# Designing a minibinder for 8-oxo-dGTP diphosphatase

The target is 8-oxo-dGTP diphosphatase from Candidatus Berkiella cookevillensis.

Target sequence: MKIVRVVLARNISIVMVDLNNTKLKPSRVLPLEVAVGILVNEQKQLLLTQRQSHQPYSNYWEFPGGKIEQFETPLVGLVRELTEEIGISELDAHSFLTVQHVYPEYCVRLRVFWVRDYQGIPFGKEGQSLAWCSRAELKNYPLLPANDVIIQALESLEIL

Starting binder sequence: MKTYEFKSVKEFKKFVESKEFKEIMKRGGGLNIIIDLSGMTEEDIKEIDKLLDEVIEYAKSLN

The two are predicted to dock like this:
Amino acid sequence: MKIVRVVLARNISIVMVDLNNTKLKPSRVLPLEVAVGILVNEQKQLLLTQRQSHQPYSNYWEFPGGKIEQFETPLVGLVRELTEEIGISELDAHSFLTVQHVYPEYCVRLRVFWVRDYQGIPFGKEGQSLAWCSRAELKNYPLLPANDVIIQALESLEIL
Amino acid sequence: MKTYEFKSVKEFKKFVESKEFKEIMKRGGGLNIIIDLSGMTEEDIKEIDKLLDEVIEYAKSLN
């Protein structure tokens, strides 16, 4: 169970926090807030980024995003993370999904945005690989379980 | 672990106030909450975030 929870958290950078054993103190549950961007191109493909070799669960794929910093709005955090990771700017994005995982040891809130438009061409600004992936191709990628929840929600909403 | 999906502020608020929610939290097995925001205003989203915070506060109170 903890390993499954850690894998879910690691997929969205939450793993880096949970790999520190001081974060397993049950009496002090702090929410970790993460922004996630769903970019769709003209071919209805979704953008994925590959975790690098120095990261936990290296070579797994995930939607781009990262930790929302203290006192940032979720949107401000998303813009900052996407600029830092894939070099895009001037986002036309809105949140469409919130997922909150509540466990005895930790709590995670994901704010998922639909990114309808942006400036620039996405590239692996931190050296990571990128892939534009169709709905049918998603199952061929080694995705962490957190991505499955997002994909299922997208399918439920008839967006893919 | 149980996963619950909500599409409105009213639905989610009703769940947070329910006996079922309290029983799930007391068992300590974890809870996944999914909120579809696509039909919500900014005011609705603020209310959702408030309710999500109340879930965390309730979880803290049980420790």

Every structure here, and every verdict on whether a change strengthens, weakens or maintains binding, comes from computation rather than measurement.

## The second strand and its surroundings

Design 1 introduces p.Leu31Ser into the binder's second strand, and predicted binding is far weaker. Leu31 forms a backbone hydrogen bond with target Val102, whereas the variant cannot be placed reliably. Serine could make the same bond, so this contact does not explain the loss.

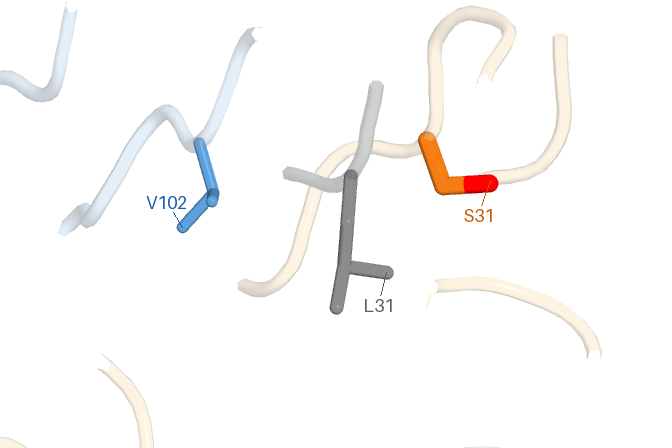
p.Leu31Ser overlaid on the parent pose near Val102, with the old side chain gray, the new one orange and target residues blue. Each close-up shows one of several predicted models, with close polar atoms joined by dashes; the description keeps to bonds found in a majority of the models.

Design 2 combines p.Ile35Gln, p.Asp49Glu and p.Asn63His, a set predicted to be harmless. Gln35 keeps the backbone pairing with target Thr98 and, in a shifted pose, adds hydrogen bonds to target Ile12 and Ser13. Glu49 preserves the salt bridge to target Arg111, while residue 63 remains peripheral. With no net gain, the parent sequence, meaning the best so far, stays unchanged.

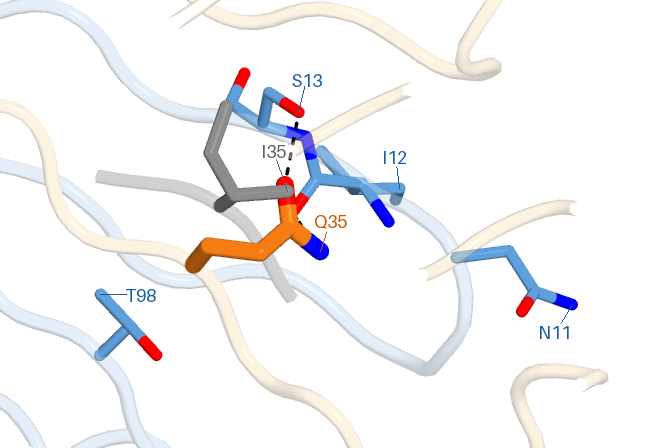
p.Ile35Gln with target Asn11, Ile12, Ser13 and Thr98, the parent overlaid on the new pose.

In design 3, p.Met1Tyr is predicted to be very harmful. The binder's first residue originally rests against target Tyr103, and with tyrosine no dependable pose emerges. A rigid ring may fit poorly where flexible methionine can adapt.

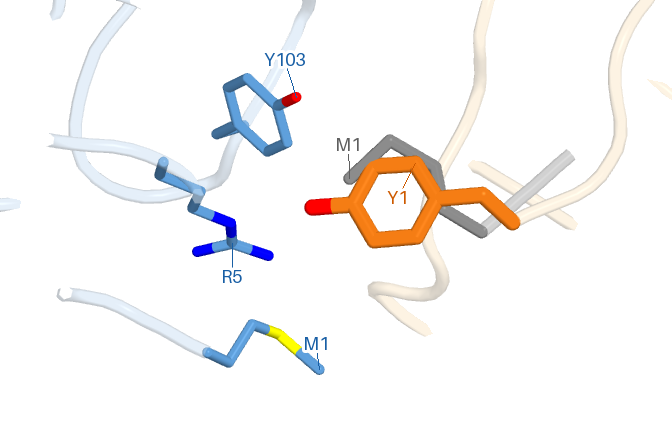
p.Met1Tyr overlaid on the parent pose, with target Met1, Arg5 and Tyr103.

Design 4 pairs p.Gly30Asp with p.Lys60Arg, and predicted binding is much weaker. In the parent, loop residue Gly30 grazes target Val102 and Tyr103, and Lys60 of the third helix leans on target Val29. The variant has no trustworthy pose. Losing glycine's backbone freedom is a plausible cause, but neither change is tested alone.

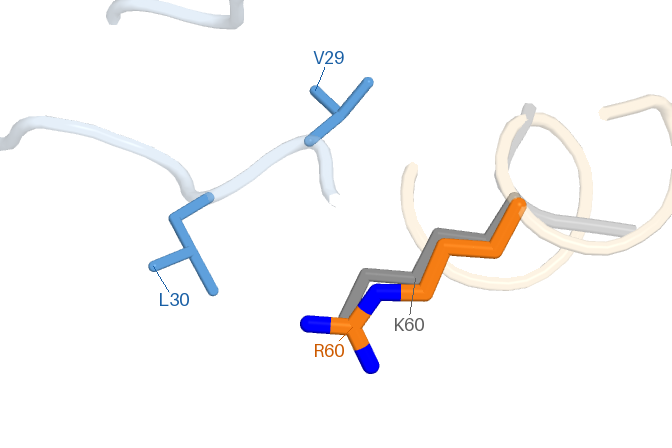
p.Lys60Arg overlaid on the parent pose, with target Val29 and Leu30.

Design 5, with p.Glu5Ser and p.Asp36Phe, has stronger predicted binding. Residue 5, in the first strand, makes no lasting target contact before or after. In the second strand, Asp36 meets only target Leu157, whereas Phe36 also reaches Leu97 and Ala153. An aromatic ring probably suits this nonpolar patch better than a carboxylate, which is costly to strip of water, although the two changes are not separated. Both enter the parent sequence.

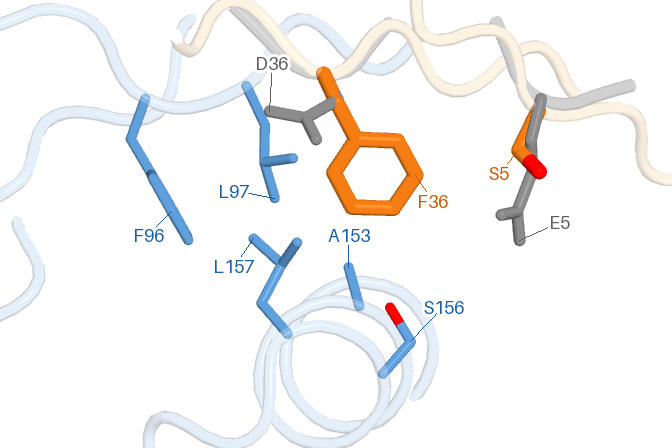
p.Asp36Phe and p.Glu5Ser, with target Phe96, Leu97, Ala153, Ser156 and Leu157.

## The loop after the strand and the third helix

Design 6 brings together p.Leu37Glu, p.Ile56Val and p.Lys60Ala, which are predicted to be helpful. Like leucine, Glu37 in the loop pairs its backbone with target Phe96, but it adds a hydrogen bond to Thr98. In the helix, Val56 keeps contact with target Cys107 and exchanges Pro31 and Gln100 for Val29, while residue 60 stays marginal. No single change can claim the gain, and all three are carried forward.

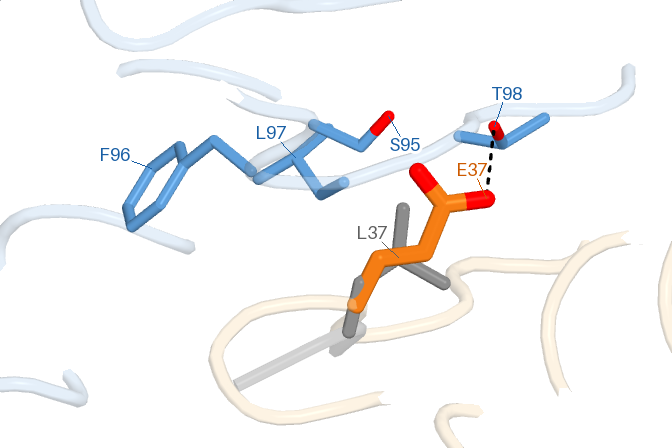
p.Leu37Glu with target Ser95, Phe96, Leu97 and Thr98.

The change in design 7, p.Glu37Asp, is predicted to be harmless. The shorter acid retains the bonds to target Phe96 and Thr98 and adds others, including one to Ser95. More hydrogen bonds need not mean a better interface, since each replaces a bond to water. The parent keeps Glu37.

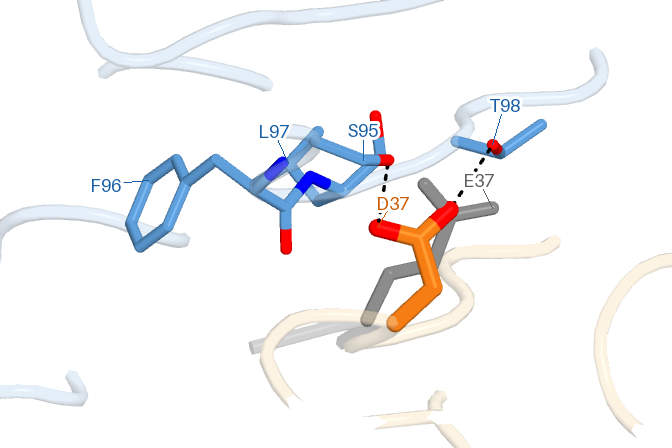
p.Glu37Asp with target Ser95, Phe96, Leu97 and Thr98.

With p.Leu52Ser, design 8 shows far weaker predicted binding. Leu52, in the third helix, lies against target Gln100 and Arg109. Serine makes hydrogen bonds with these residues but loses the packing. The likely lesson is that even polar target side chains have carbon-rich stems that benefit from a nonpolar cover.

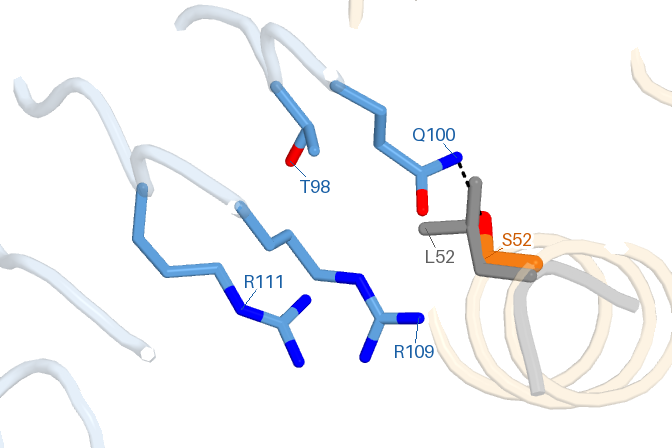
p.Leu52Ser with target Thr98, Gln100, Arg109 and Arg111.

Design 9 makes the changes p.Glu37Ala, p.Ser38Leu and p.Val56Ser, and the combination is predicted to be harmful. Ala37 loses the hydrogen bond to target Thr98, and Leu38 loses serine's backbone bond to target Phe96. Ser56 trades packing against target Val29 and Cys107 for a hydrogen bond to Gln100. The pose also shifts, and any of these losses could contribute.

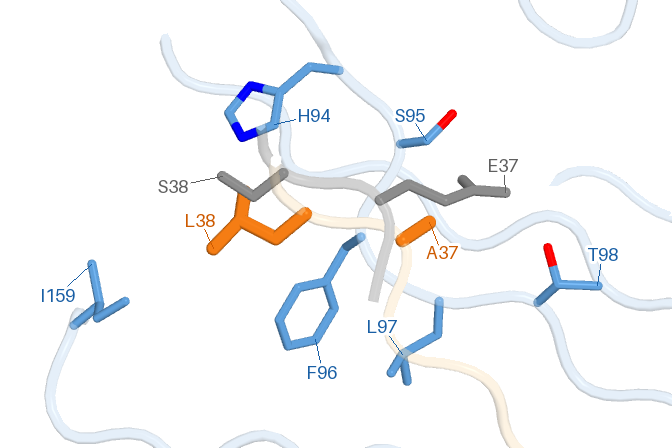
p.Glu37Ala and p.Ser38Leu beside target residues His94 to Thr98 and Ile159.

## Along the paired strands

In design 10, p.Ile33Ser makes predicted binding much weaker. Ile33 pairs its backbone with target Gln100, whereas Ser33 bonds to target His101 in a different pose altogether. Isoleucine is branched and favors strands, so it may hold this segment in the shape needed for pairing.

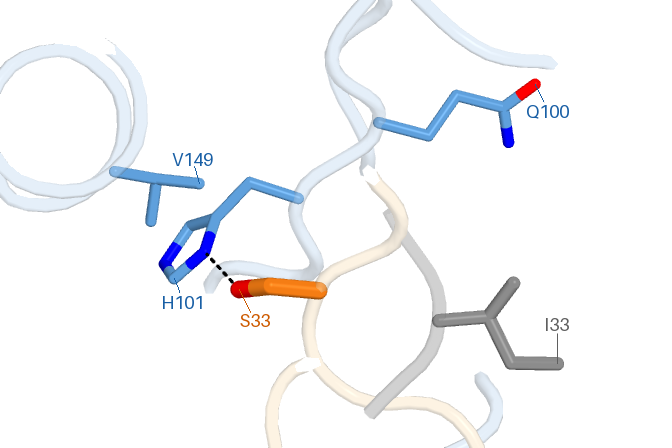
p.Ile33Ser with target Gln100, His101 and Val149, the parent overlaid on the new pose.

Design 11 carries p.Phe36Met, which is predicted to be harmful. Phe36 sits against target Ala153 and Leu157. Met36 keeps Leu157 but loses Ala153, meeting target Leu8, Ser13 and Ile159 as the binder shifts. Both residues are nonpolar, so the ring's broad, rigid shape appears to matter.

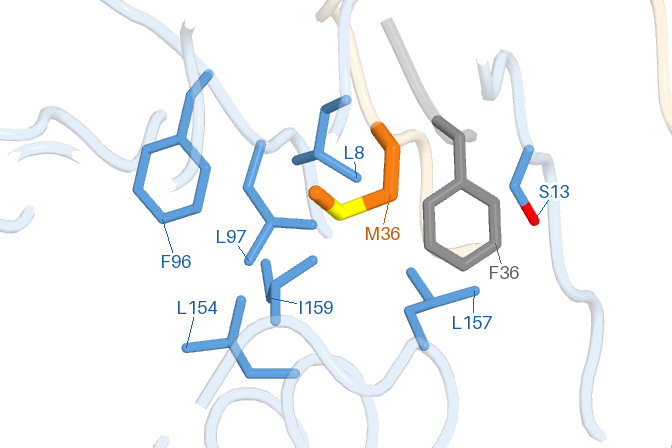
p.Phe36Met with target Leu8, Ser13, Leu97, Leu157 and Ile159, the parent overlaid on the new pose.

For design 12, the change is p.Glu37Lys, and predicted binding is far weaker. Glu37 bonds to target Phe96 and Thr98, but the lysine variant yields no reliable complex. Because either acid is accommodated here, the positive charge may be responsible, though length could also matter.

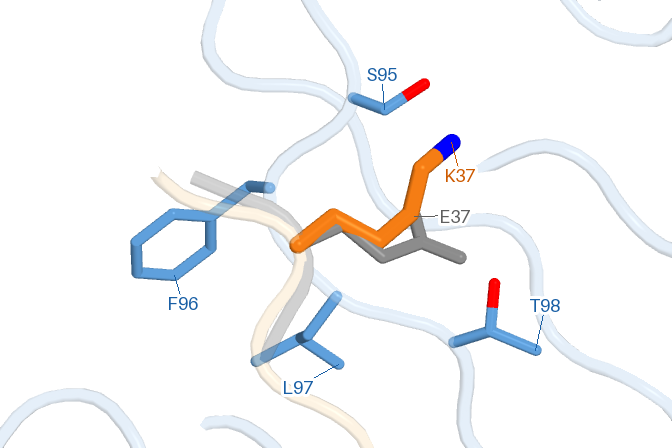
p.Glu37Lys overlaid on the parent pose, with target Ser95, Phe96, Leu97 and Thr98.

Design 13 introduces p.Leu31Asn, and predicted binding is about the same. Asn31 preserves the backbone pairing with target Val102 and, in a shifted pose, gains hydrogen bonds to target Asp18 and Thr22. This position therefore need not be hydrophobic, and polarity alone cannot account for the earlier serine result. Leu31 stays in the parent.

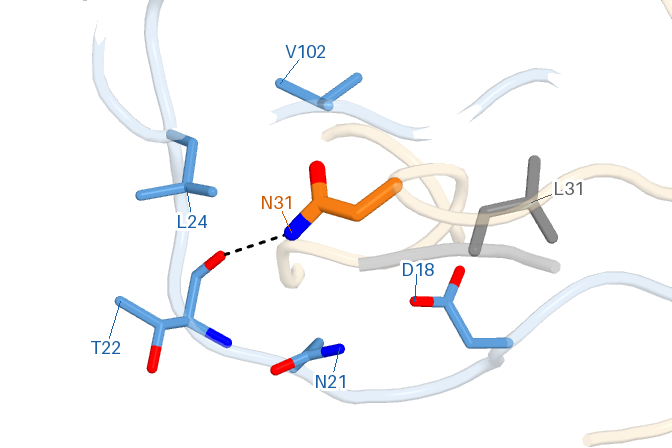
p.Leu31Asn with target Asp18, Asn21, Thr22, Leu24 and Val102, the parent overlaid on the new pose.

## The helices and the interface rim

Design 14 places p.Lys26Arg in the second helix, a change predicted to be helpful. Neither side chain holds a steady contact with the target. Elsewhere, binder Met25 gains contact with target Val102, Phe36 with Leu97, and Glu37 with Ser95, while binder Ser38 loses its bond to Phe96. The effect seems indirect, and Arg26 joins the parent sequence.

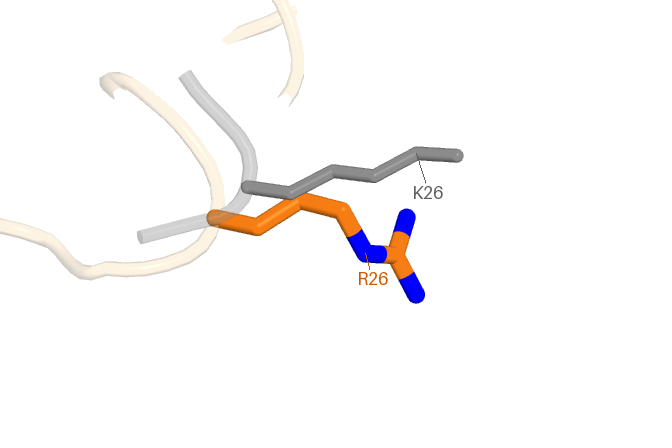
p.Lys26Arg, with no target residue near enough to be drawn.

Design 15 couples p.Glu37Asp with p.Val55Ile, and predicted binding is weaker. Asp37 retains hydrogen bonds to target Ser95, Phe96 and Thr98. In the third helix, Val55 fits against target Val102, whereas the larger Ile55 only brushes it and Gln100. Since Asp37 alone is neutral in an earlier parent, suspicion falls on Ile55, without proof.

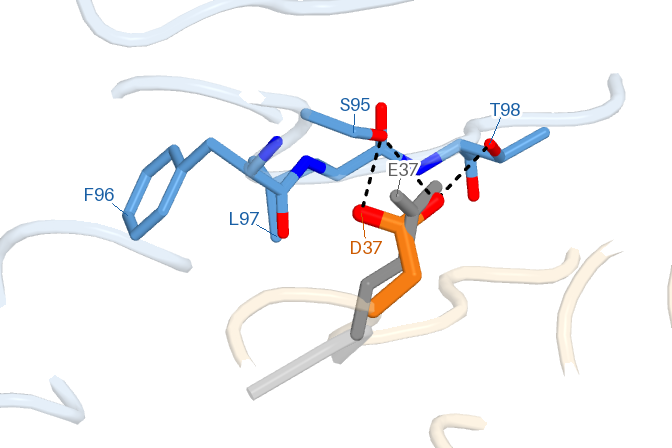
p.Glu37Asp with target Ser95, Phe96, Leu97 and Thr98.

In design 16, p.Tyr4Lys and p.Ile45Lys together give stronger predicted binding. Residue 4, in the first strand, has no persistent target contact in either form. Residue 45, in the third helix, goes from none to a glancing touch on target Ser95. These contacts do not explain the gain. Both lysines pass into the parent sequence.

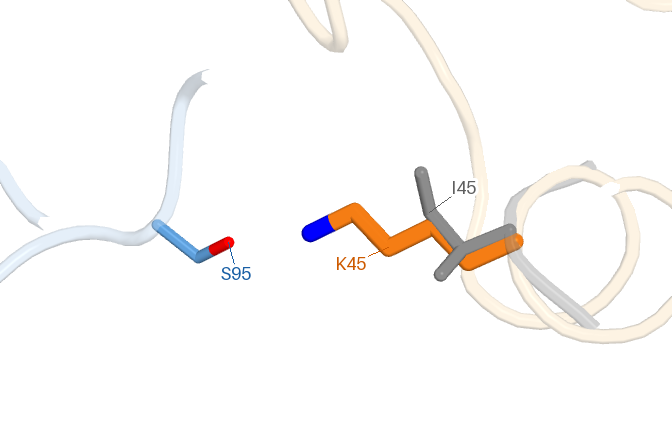
p.Ile45Lys with target Ser95.

Design 17 joins p.Ile33Arg to p.Ala59Ile, and the pair is predicted to be very harmful. In the parent, Ile33 pairs with target Gln100 and helical Ala59 just reaches target Val102. The variant cannot be positioned with confidence. Arginine may disturb the strand, as serine seems to, but crowding by Ile59 is also possible.

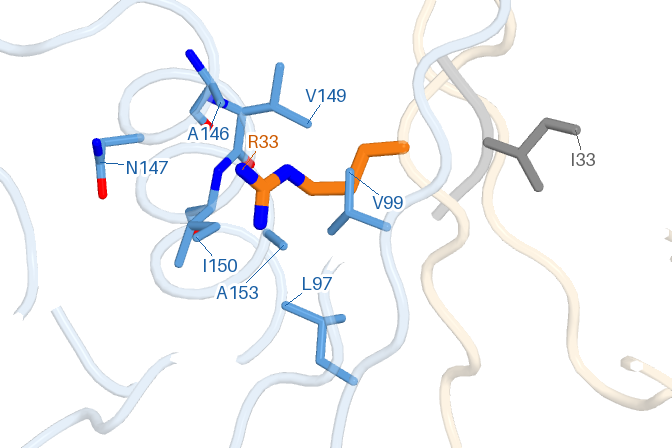
p.Ile33Arg overlaid on the parent pose, with target Leu97, Val99, Val149, Ile150 and Ala153.

Design 18 restores the original loop residue through p.Glu37Leu, which is predicted to be harmless. Leucine gives up the hydrogen bonds to target Ser95 and Thr98 but keeps the Phe96 backbone pairing and nestles against Ser95, Phe96 and Leu97. Packing apparently substitutes for polar bonds, which cautions against crediting Glu37 for the gain in design 6. The parent is unchanged.

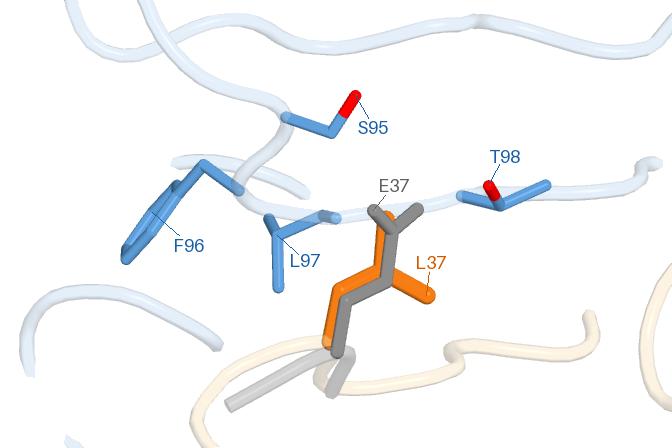
p.Glu37Leu with target Ser95, Phe96, Leu97 and Thr98.

## What the target asks of a binder

The best overall is design 16, with far stronger predicted binding than the starting binder and a confidently modelled interface. It carries p.Tyr4Lys, p.Glu5Ser, p.Lys26Arg, p.Asp36Phe, p.Leu37Glu, p.Ile45Lys, p.Ile56Val and p.Lys60Ala.

Final binder sequence: MKTKSFKSVKEFKKFVESKEFKEIMRRGGGLNIIIFESGMTEEDKKEIDKLLDEVVEYAASLN

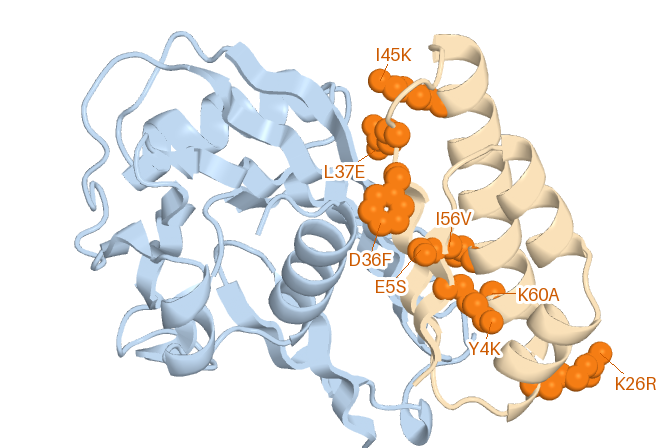
The final complex, with the target pale blue, the binder pale orange and side chains that differ from the start as orange spheres.

The predictions favor a binder that pairs edge to edge with a target strand, joining binder residues 31, 33, 35 and 37 by backbone hydrogen bonds to target Val102, Gln100, Thr98 and Phe96. Isoleucine is preferred at 33, while 31 accepts leucine or asparagine and 37 accepts an acid or leucine. Binder Ile34 and Phe36 cover the nonpolar patch formed by target Leu97, Val149, Ala153 and Leu157, with the aromatic ring favored over methionine at 36.

The third helix supplies the other major surface. Here the predictions favor leucine at 52, against target Gln100 and Arg109. The best design also keeps acids at 49 and 53, opposite target Arg111 and Arg109, and compact valines at 55 and 56, against target Val102, Val29 and Cys107, though none of these is tested alone.

The changes to avoid, according to the predictions, are serine at binder positions 31, 33 or 52, lysine at 37 and tyrosine at 1. Extra hydrogen bonds are no sure gain, especially when they cost close packing or displace the paired strand.